Biochemist: The target is a helicase C-terminal domain-containing protein from the Chlorella clade.

Target sequence: MDNSKGHALRQFYVAVSSAENKLATLLDLLRAFEAAAPLALVACCGSRDSLDAVVAAVASVPHCRVWVLHAELSEREVEATVRHYRAACQPHPRHQQQQHAQQPADGQAPLPQPHQQQQAAGGGDGGEQQGRRRRPLADGEEGELSPREAARRVAAAKPFVAVLAATDACLRVLPKELLPLSPTLLISYDLPTRKDVYLRRISHVLGSRSSAGGQRLAVTFACAGQLDEFRQVEEFSEKPIEEMPVHVSDIFAAPA

Starting minibinder: MFDVEKVVDEEDYFRLRDPVWRAYQRELRELKDPEERRELKKYWQKRARELYAEARRRIRRRR

Structure prediction before any mutation:
């Protein structure tokens, strides 16, 4: 258990003047994190009401994509959501290869089908469909990539912030190995109420300290009026949690 | 414009940090020029450091 406190785990808190300001704070963080894309993060919520608010807020941010885990999902739906989230967060060939090697298949040299034709095949991209994409239905319904779909992904692969919004209830039943990515960011949108909840968030989101090449970062929302609960989280951590810098993207810089 | 004089405890300190951070974020979003953005960052980092140091001094004096 204590082995999970390796030197790669860095914890910060963001001070919030009241619980009503948590969504505005989250939005400002996500806007500031655009420069850190590609970025994978998990926002942990203590209630369905918090989850729904977070999902709606993230959906309003153009450089963010959101996946949702809650207790009403079937086991299959949970597994599918996690797989699609992880697939979207994998290093993209374009990111590593600006060279032409990212398209080794001969005969595909002609321009891929236009992006609009790919969207026409996808159909219902009306604004309301985004609200229904809490499960990754549109992405998850393709078991394998056609050459056309692969070319579209290369051409449209702008860096984004991937947000998995999850309840603690769902994390409790999730296999421990299934979710962790490296690097990744844990956001505790709601304070963990017990030590086992705190530790589960760390283990299921950030994994072990042996994550290759990646920092393990955690950000906790700490509201005025909840300081006793926040100090309890510091007890769960067994060390003080640092204050968030005013320029929040500085947390991604290596420690001096 | 920030009420550091009202800070008596850590609850008030949290209430101070939120508007300082928000003012920075709001101003930064309205700037497009990279040089202006860098200067704004320097200004707010210094200003926040000074405000937070004063707030902490006031809290210590009341303990």
């Amino acid at each position: 258990m204590d082995n999970s406190k390796g030197h790669a785990l860095r914890q910060f808190y963001v001070a919030v003047s009241s619980a009503e300001n948590k969504l505005a704070t989250l939005l400002d963080l996500l806007r500031a994190f655009e420069a850190a894309a590609p970025l994978a993060l998990v926002a942990c919520c203590g209630s369905r009401d918090s989850l729904d608010a977070v999902v709606a807020a993230v959906a309003s941010v153009p450089h963010c994509r959101v996946w949702v885990l809650h207790a009403e999902l079937s086991e299959r739906e949970v597994e599918a959501t996690v797989r699609h989230y992880r697939a979207a967060c994998q290093p993209h060939p374009r990111h590593q290869q600006q060279q032409h090697a990212q398209q080794p298949a001969d005969g595909q040299a002609p321009l891929p089908q236009p992006h609009q034709q790919q969207q026409a095949a996808g159909g219902g991209d009306g604004g309301e469909q985004q609200g229904r994409r809490r499960r990754p239905l549109a992405d998850g319904e393709e078991g394998e990539l056609s050459p056309r779909e692969a070319a579209r992904r290369v051409a449209a692969a702008k860096p984004f912030v991937a947000v998995l919004a999850a309840t603690d209830a769902c994390l409790r039943v999730l296999p421990k190995e299934l979710l962790p990515l490296s690097p990744t960011l844990l956001i505790s949108y709601d304070l963990p109420t017990r030590k086992d909840v705190y530790l589960r968030r760390i283990s299921h989101v950030l994994g072990s300290r042996s994550s290759a090449g990646g920092q393990r970062l955690a950000v906790t929302f700490a509201c005025a009026g909840q300081l006793d609960e926040f100090r309890q989280v510091e007890e769960f951590s067994e060390k003080p949690i640092e204050e968030m810098p005013v320029h929040v993207s500085d947390i991604f810089a290596a420690p001096a | 414009m920030f009420d550091v004089e009202k800070v008596v405890d850590e609850e008030d300190y949290f209430r101070l940090r939120d508007p300082v951070w928000r003012a920075y974020q709001r101003e930064l979003r309205e700037l497009k020029d990279p040089e202006e953005r860098r200067e704004l960052k320097k200004y707010w980092q210094k200003r926040a450091r000074e405000l937070y140091a004063e707030a902490r001094r006031r809290i210590r004096r009341r303990r």

Structural biologist: All structures and effects on binding discussed here are inferred by computation, not measured.

Biochemist: What does D18V+W21F do in the binder's first helix?

Structural biologist: The modelled interface deteriorates sharply. Val18 stays against target Val16 and Ser17 but cannot make aspartate's hydrogen bonds to Ser17. Phe21 keeps target Asp28 and Val248, losing tryptophan's contacts with Thr25, Leu29 and Val246, including a backbone hydrogen bond. Either loss could be responsible.

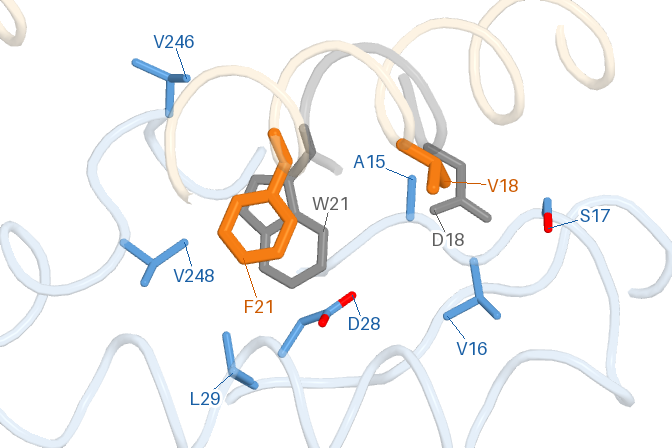
D18V and W21F near target Ser17, Asp28 and Val246, with old side chains gray, new ones orange and target residues blue. Only one of the repeated predictions is pictured each time, with dashes for its possible hydrogen bonds; some don't hold up in repeat predictions, and the text doesn't count them.

Biochemist: What about R17L+L28I, also in the first helix?

Structural biologist: It ranks far lower, with no reliable binding arrangement. Binder Arg17 forms a salt bridge with target Glu243 and a hydrogen bond to the Met244 backbone; leucine's side chain offers neither. Binder Leu28 only grazes the target, so I suspect position 17.

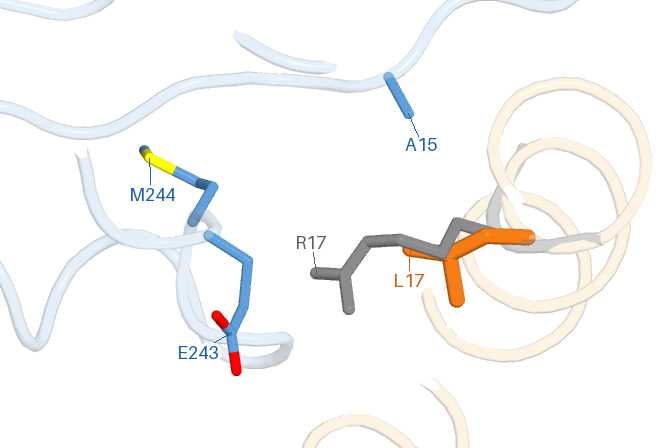
R17L beside target Ala15, Glu243 and Met244.

Biochemist: How does E11R+R22K fare?

Structural biologist: It is predicted to be strongly deleterious, and the binder's placement becomes uncertain. Binder Glu11 lies against target Ala224 and Leu227, while Arg22 bonds to target Asn21, Thr25 and Asp28. Lysine keeps the charge but may not reproduce that network; the Arg11 substitution could also contribute.

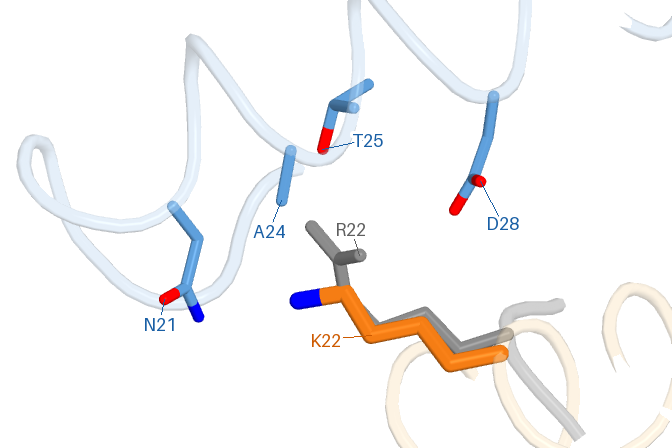
R22K, laid onto the earlier design's pose, near target Asn21, Thr25 and Asp28.

Biochemist: And Y13R+R17N?

Structural biologist: That ranks much lower, without a dependable pose. Binder Tyr13 and Arg17 both engage target Glu243. Asparagine is short and uncharged, and an arginine one helical turn away apparently cannot compensate.

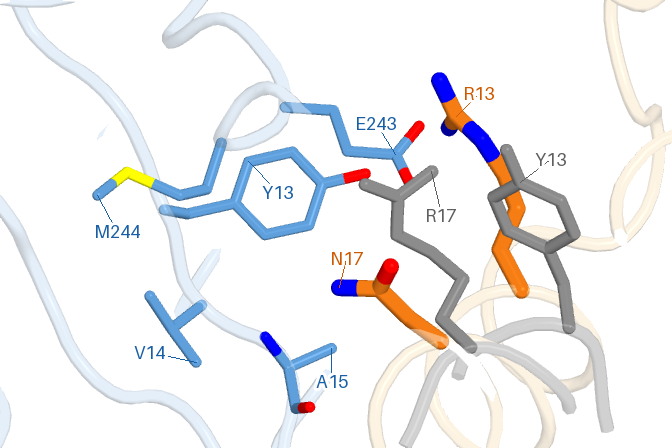
Y13R and R17N near target Ala15, Glu243 and Met244.

Biochemist: What happens with R17M+R29K?

Structural biologist: The modelled interface deteriorates badly, leaving no trustworthy placement. Methionine has length but no charge for target Glu243. Binder Arg29, which pairs with target Asp28, changes too, but losing Arg17 is the common thread with the leucine and asparagine designs.

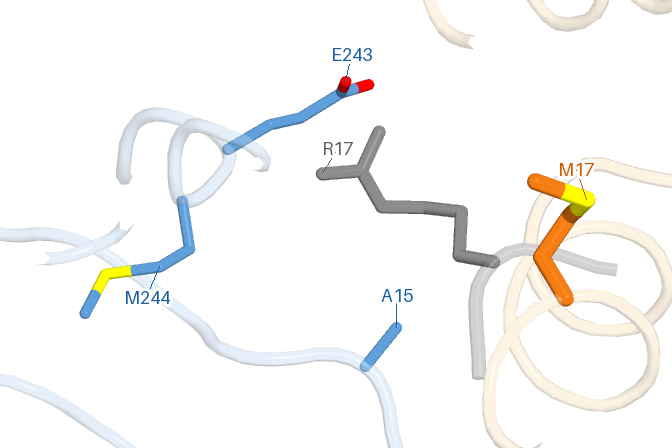
R17M, laid onto the earlier design's pose, near target Ala15, Glu243 and Met244.

Biochemist: What comes of D18H+Y52R?

Structural biologist: The modelled interface improves, making this the current lead. His18 keeps the hydrogen bonds to target Ser17, adds one to Thr25, and reaches Ala15 and Asn21. In the second helix, Tyr52 has no stable contact, whereas Arg52 forms a salt bridge with target Glu243. Binder Arg56 gives up its own bridge there, and Arg22 loses its hydrogen bonds to Asn21 and Thr25. Either mutation could supply the gain.

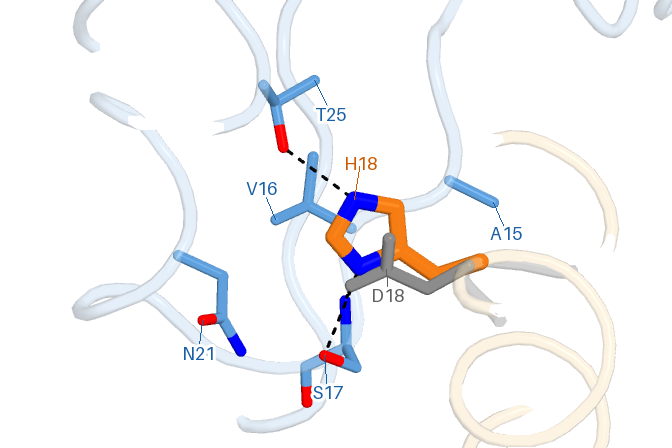
D18H among target Ala15, Ser17, Asn21 and Thr25.

Biochemist: From that lead, what does H18S+Y24R do?

Structural biologist: It ranks far lower. Ser18 hydrogen-bonds to the target backbone at Ala15 and Ser17 but no longer reaches Asn21 or Thr25. Arg24 stays against target Val246 while losing tyrosine's packing and hydrogen bond with His247. Both rings may matter, and new contacts elsewhere do not make up the difference.

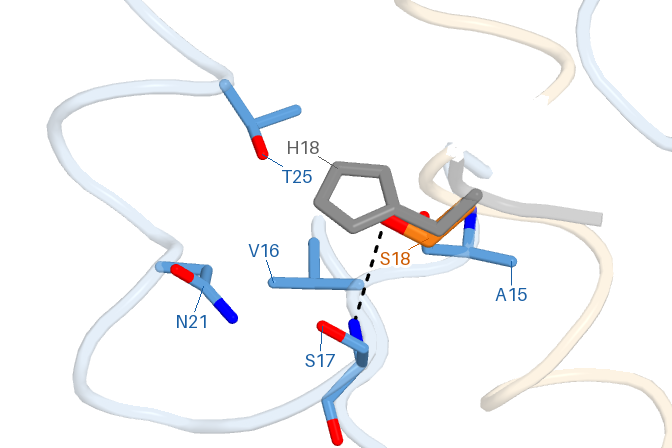
H18S near target Ala15, Ser17, Asn21 and Thr25.

Biochemist: And H18V+R52H?

Structural biologist: The prediction is strongly deleterious. Val18 touches target Ala15 and Val16 but makes none of histidine's hydrogen bonds. His52, shorter than arginine and mostly uncharged, only brushes target Glu243. Lost polar contacts at both sites plausibly explain it.

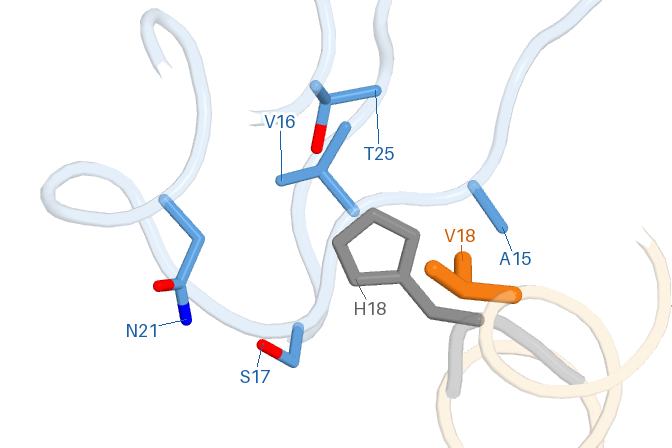
H18V near target Val16, Ser17 and Thr25.

Biochemist: How does E11K+L28Q compare?

Structural biologist: It ranks higher and becomes the current lead, retaining His18 and Arg52. Lys11 still rests against target Ala224 and Leu227, though glutamate's hydrogen bond to the Gly225 backbone disappears. Gln28, like leucine, hardly meets target His247. Elsewhere, binder Arg15 gains contact with target Ser17, Trp21 with Met244, and Gln25 with Asp28. The mutated residues' own contacts do not explain the gain.

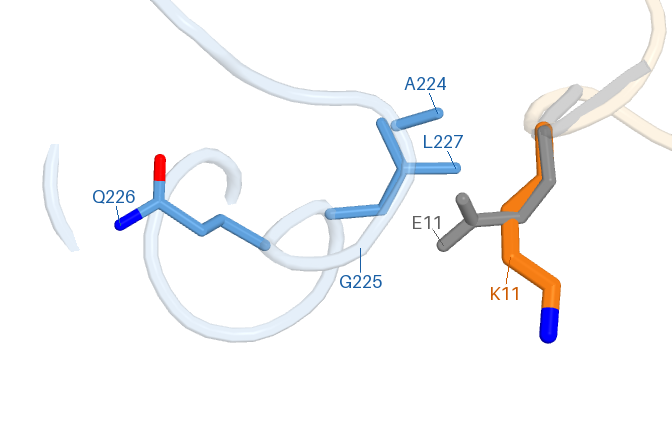
E11K beside target Ala224, Gly225 and Leu227.

Biochemist: What about R22N+R56F?

Structural biologist: The modelled interface deteriorates. Binder Arg22 lies against target Ala24 and forms a salt bridge with Asp28; the shorter, neutral asparagine only skims Asp28. Position 56 has no lasting contact before or after, so the missing bridge is the likelier cause.

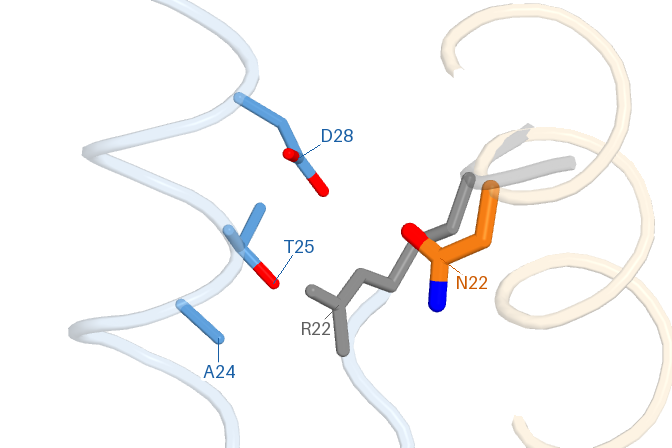
R22N near target Ala24, Thr25 and Asp28.

Biochemist: What does R15F+W21F give?

Structural biologist: A much lower ranking, and no convincing pose. Binder Arg15 contacts target Ser17 and Ala224. Trp21 spans a largely hydrophobic patch including target Leu29, Met244, Val246 and Val248, and hydrogen-bonds to the Pro245 backbone. Phenylalanine is smaller and lacks the indole NH, which could explain both Phe21 designs, though neither isolates it.

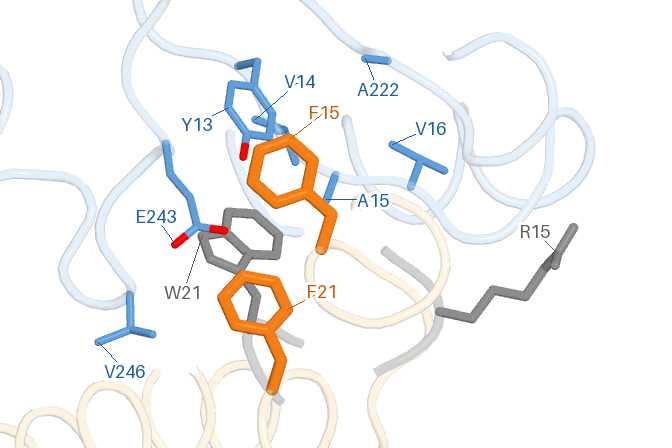
R15F and W21F, laid onto the earlier design's pose, near target Ala15, Val16 and Val246.

Biochemist: And F14T+H18L?

Structural biologist: It is predicted to be highly deleterious, with the binding geometry unresolved. Binder Phe14 sits among target Tyr13, Ala15, Ala222, Cys223, Ala224 and Leu227, a nonpolar surface that threonine probably cannot cover. Leu18 also removes the side chain that hydrogen-bonds to target Ser17 and Thr25.

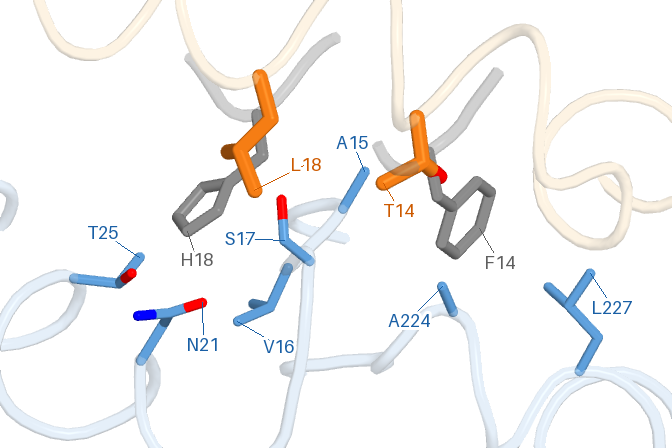
F14T and H18L, laid onto the earlier design's pose, near target Ser17, Thr25, Ala224 and Leu227.

Biochemist: How does K11L+Q28L turn out?

Structural biologist: It ranks far lower, and no pose is credible. Earlier leads tolerate binder Leu28, which casts suspicion on Leu11. Yet leucine would seem to suit target Ala224 and Leu227, which Lys11 touches, so the contacts leave this unexplained.

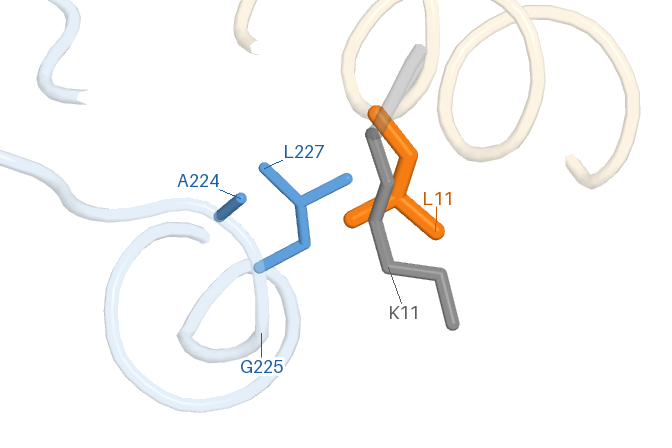
K11L beside target Ala224, Gly225 and Leu227.

Biochemist: What happens with R22K+R29W?

Structural biologist: The modelled interface deteriorates severely, and the binder has no well-defined position. Tryptophan removes the like-charge pairing of binder Arg29 with target Arg31, but adds bulk beside a charged surface. Lys22 may also pair less well than arginine with target Asp28. Their effects cannot be separated.

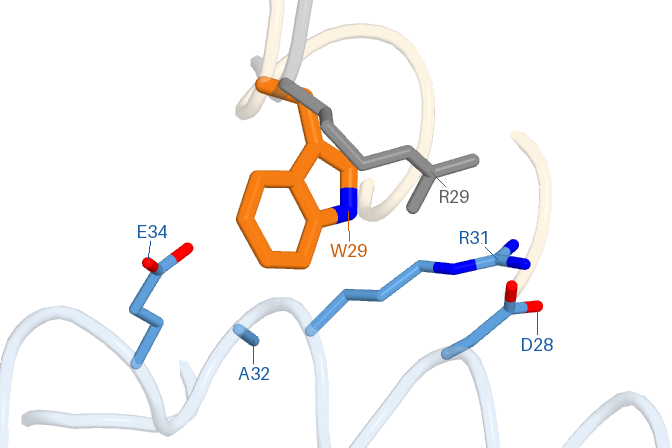
R29W near target Asp28, Arg31 and Ala32.

Biochemist: And R15E+R52G?

Structural biologist: That is predicted to be deleterious. Glu15 largely loses arginine's contacts with target Ser17 and Ala224. Gly52 removes the salt bridge to target Glu243, and glycine may also loosen the helix.

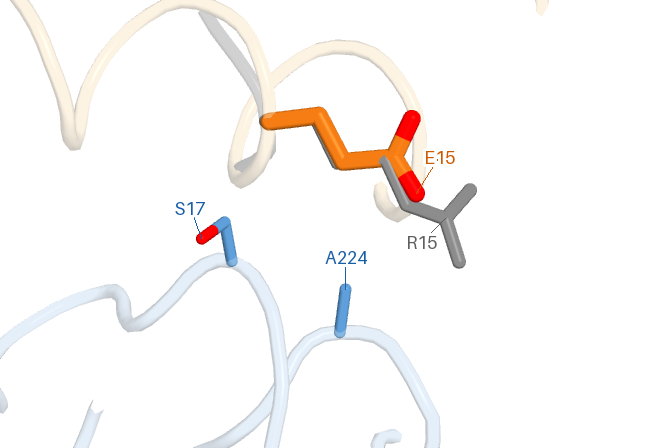
R15E beside target Ser17 and Ala224.

Biochemist: Which design ranks highest overall?

Structural biologist: The one carrying E11K+D18H+L28Q+Y52R. It ranks far higher than the start, and its interface is confidently predicted.

Final sequence: MFDVEKVVDEKDYFRLRHPVWRAYQREQRELKDPEERRELKKYWQKRARELRAEARRRIRRRR

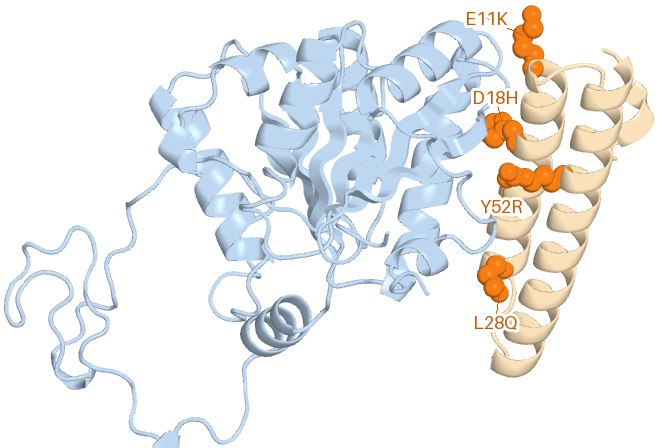
The final complex, with the target pale blue, the binder pale orange and side chains that differ from the start as orange spheres.

Biochemist: What does this target want from a binder?

Structural biologist: The predictions favor large aromatics on the first helix: Phe14 against the target's Ala15 and Leu227 patch, Trp21 across Leu29 and Val246, and Tyr24 beside His247. They favor histidine at binder position 18, bridging target Ser17 and Thr25, and arginines facing the target's acids, at 17 and 52 for Glu243 and at 22 for Asp28. Binder Arg15 adds contact with target Ser17 and Ala224. Salt bridges from binder Glu10 to target Arg231 and binder Lys41 to target Asp250 complete the interface, though neither is varied here. Lys11 with Gln28 is favored for unclear reasons.

The predictions argue against shrinking the aromatics, replacing those arginines, or putting serine or an aliphatic residue at 18. Since every mutation comes paired with another, each single-position preference remains an inference.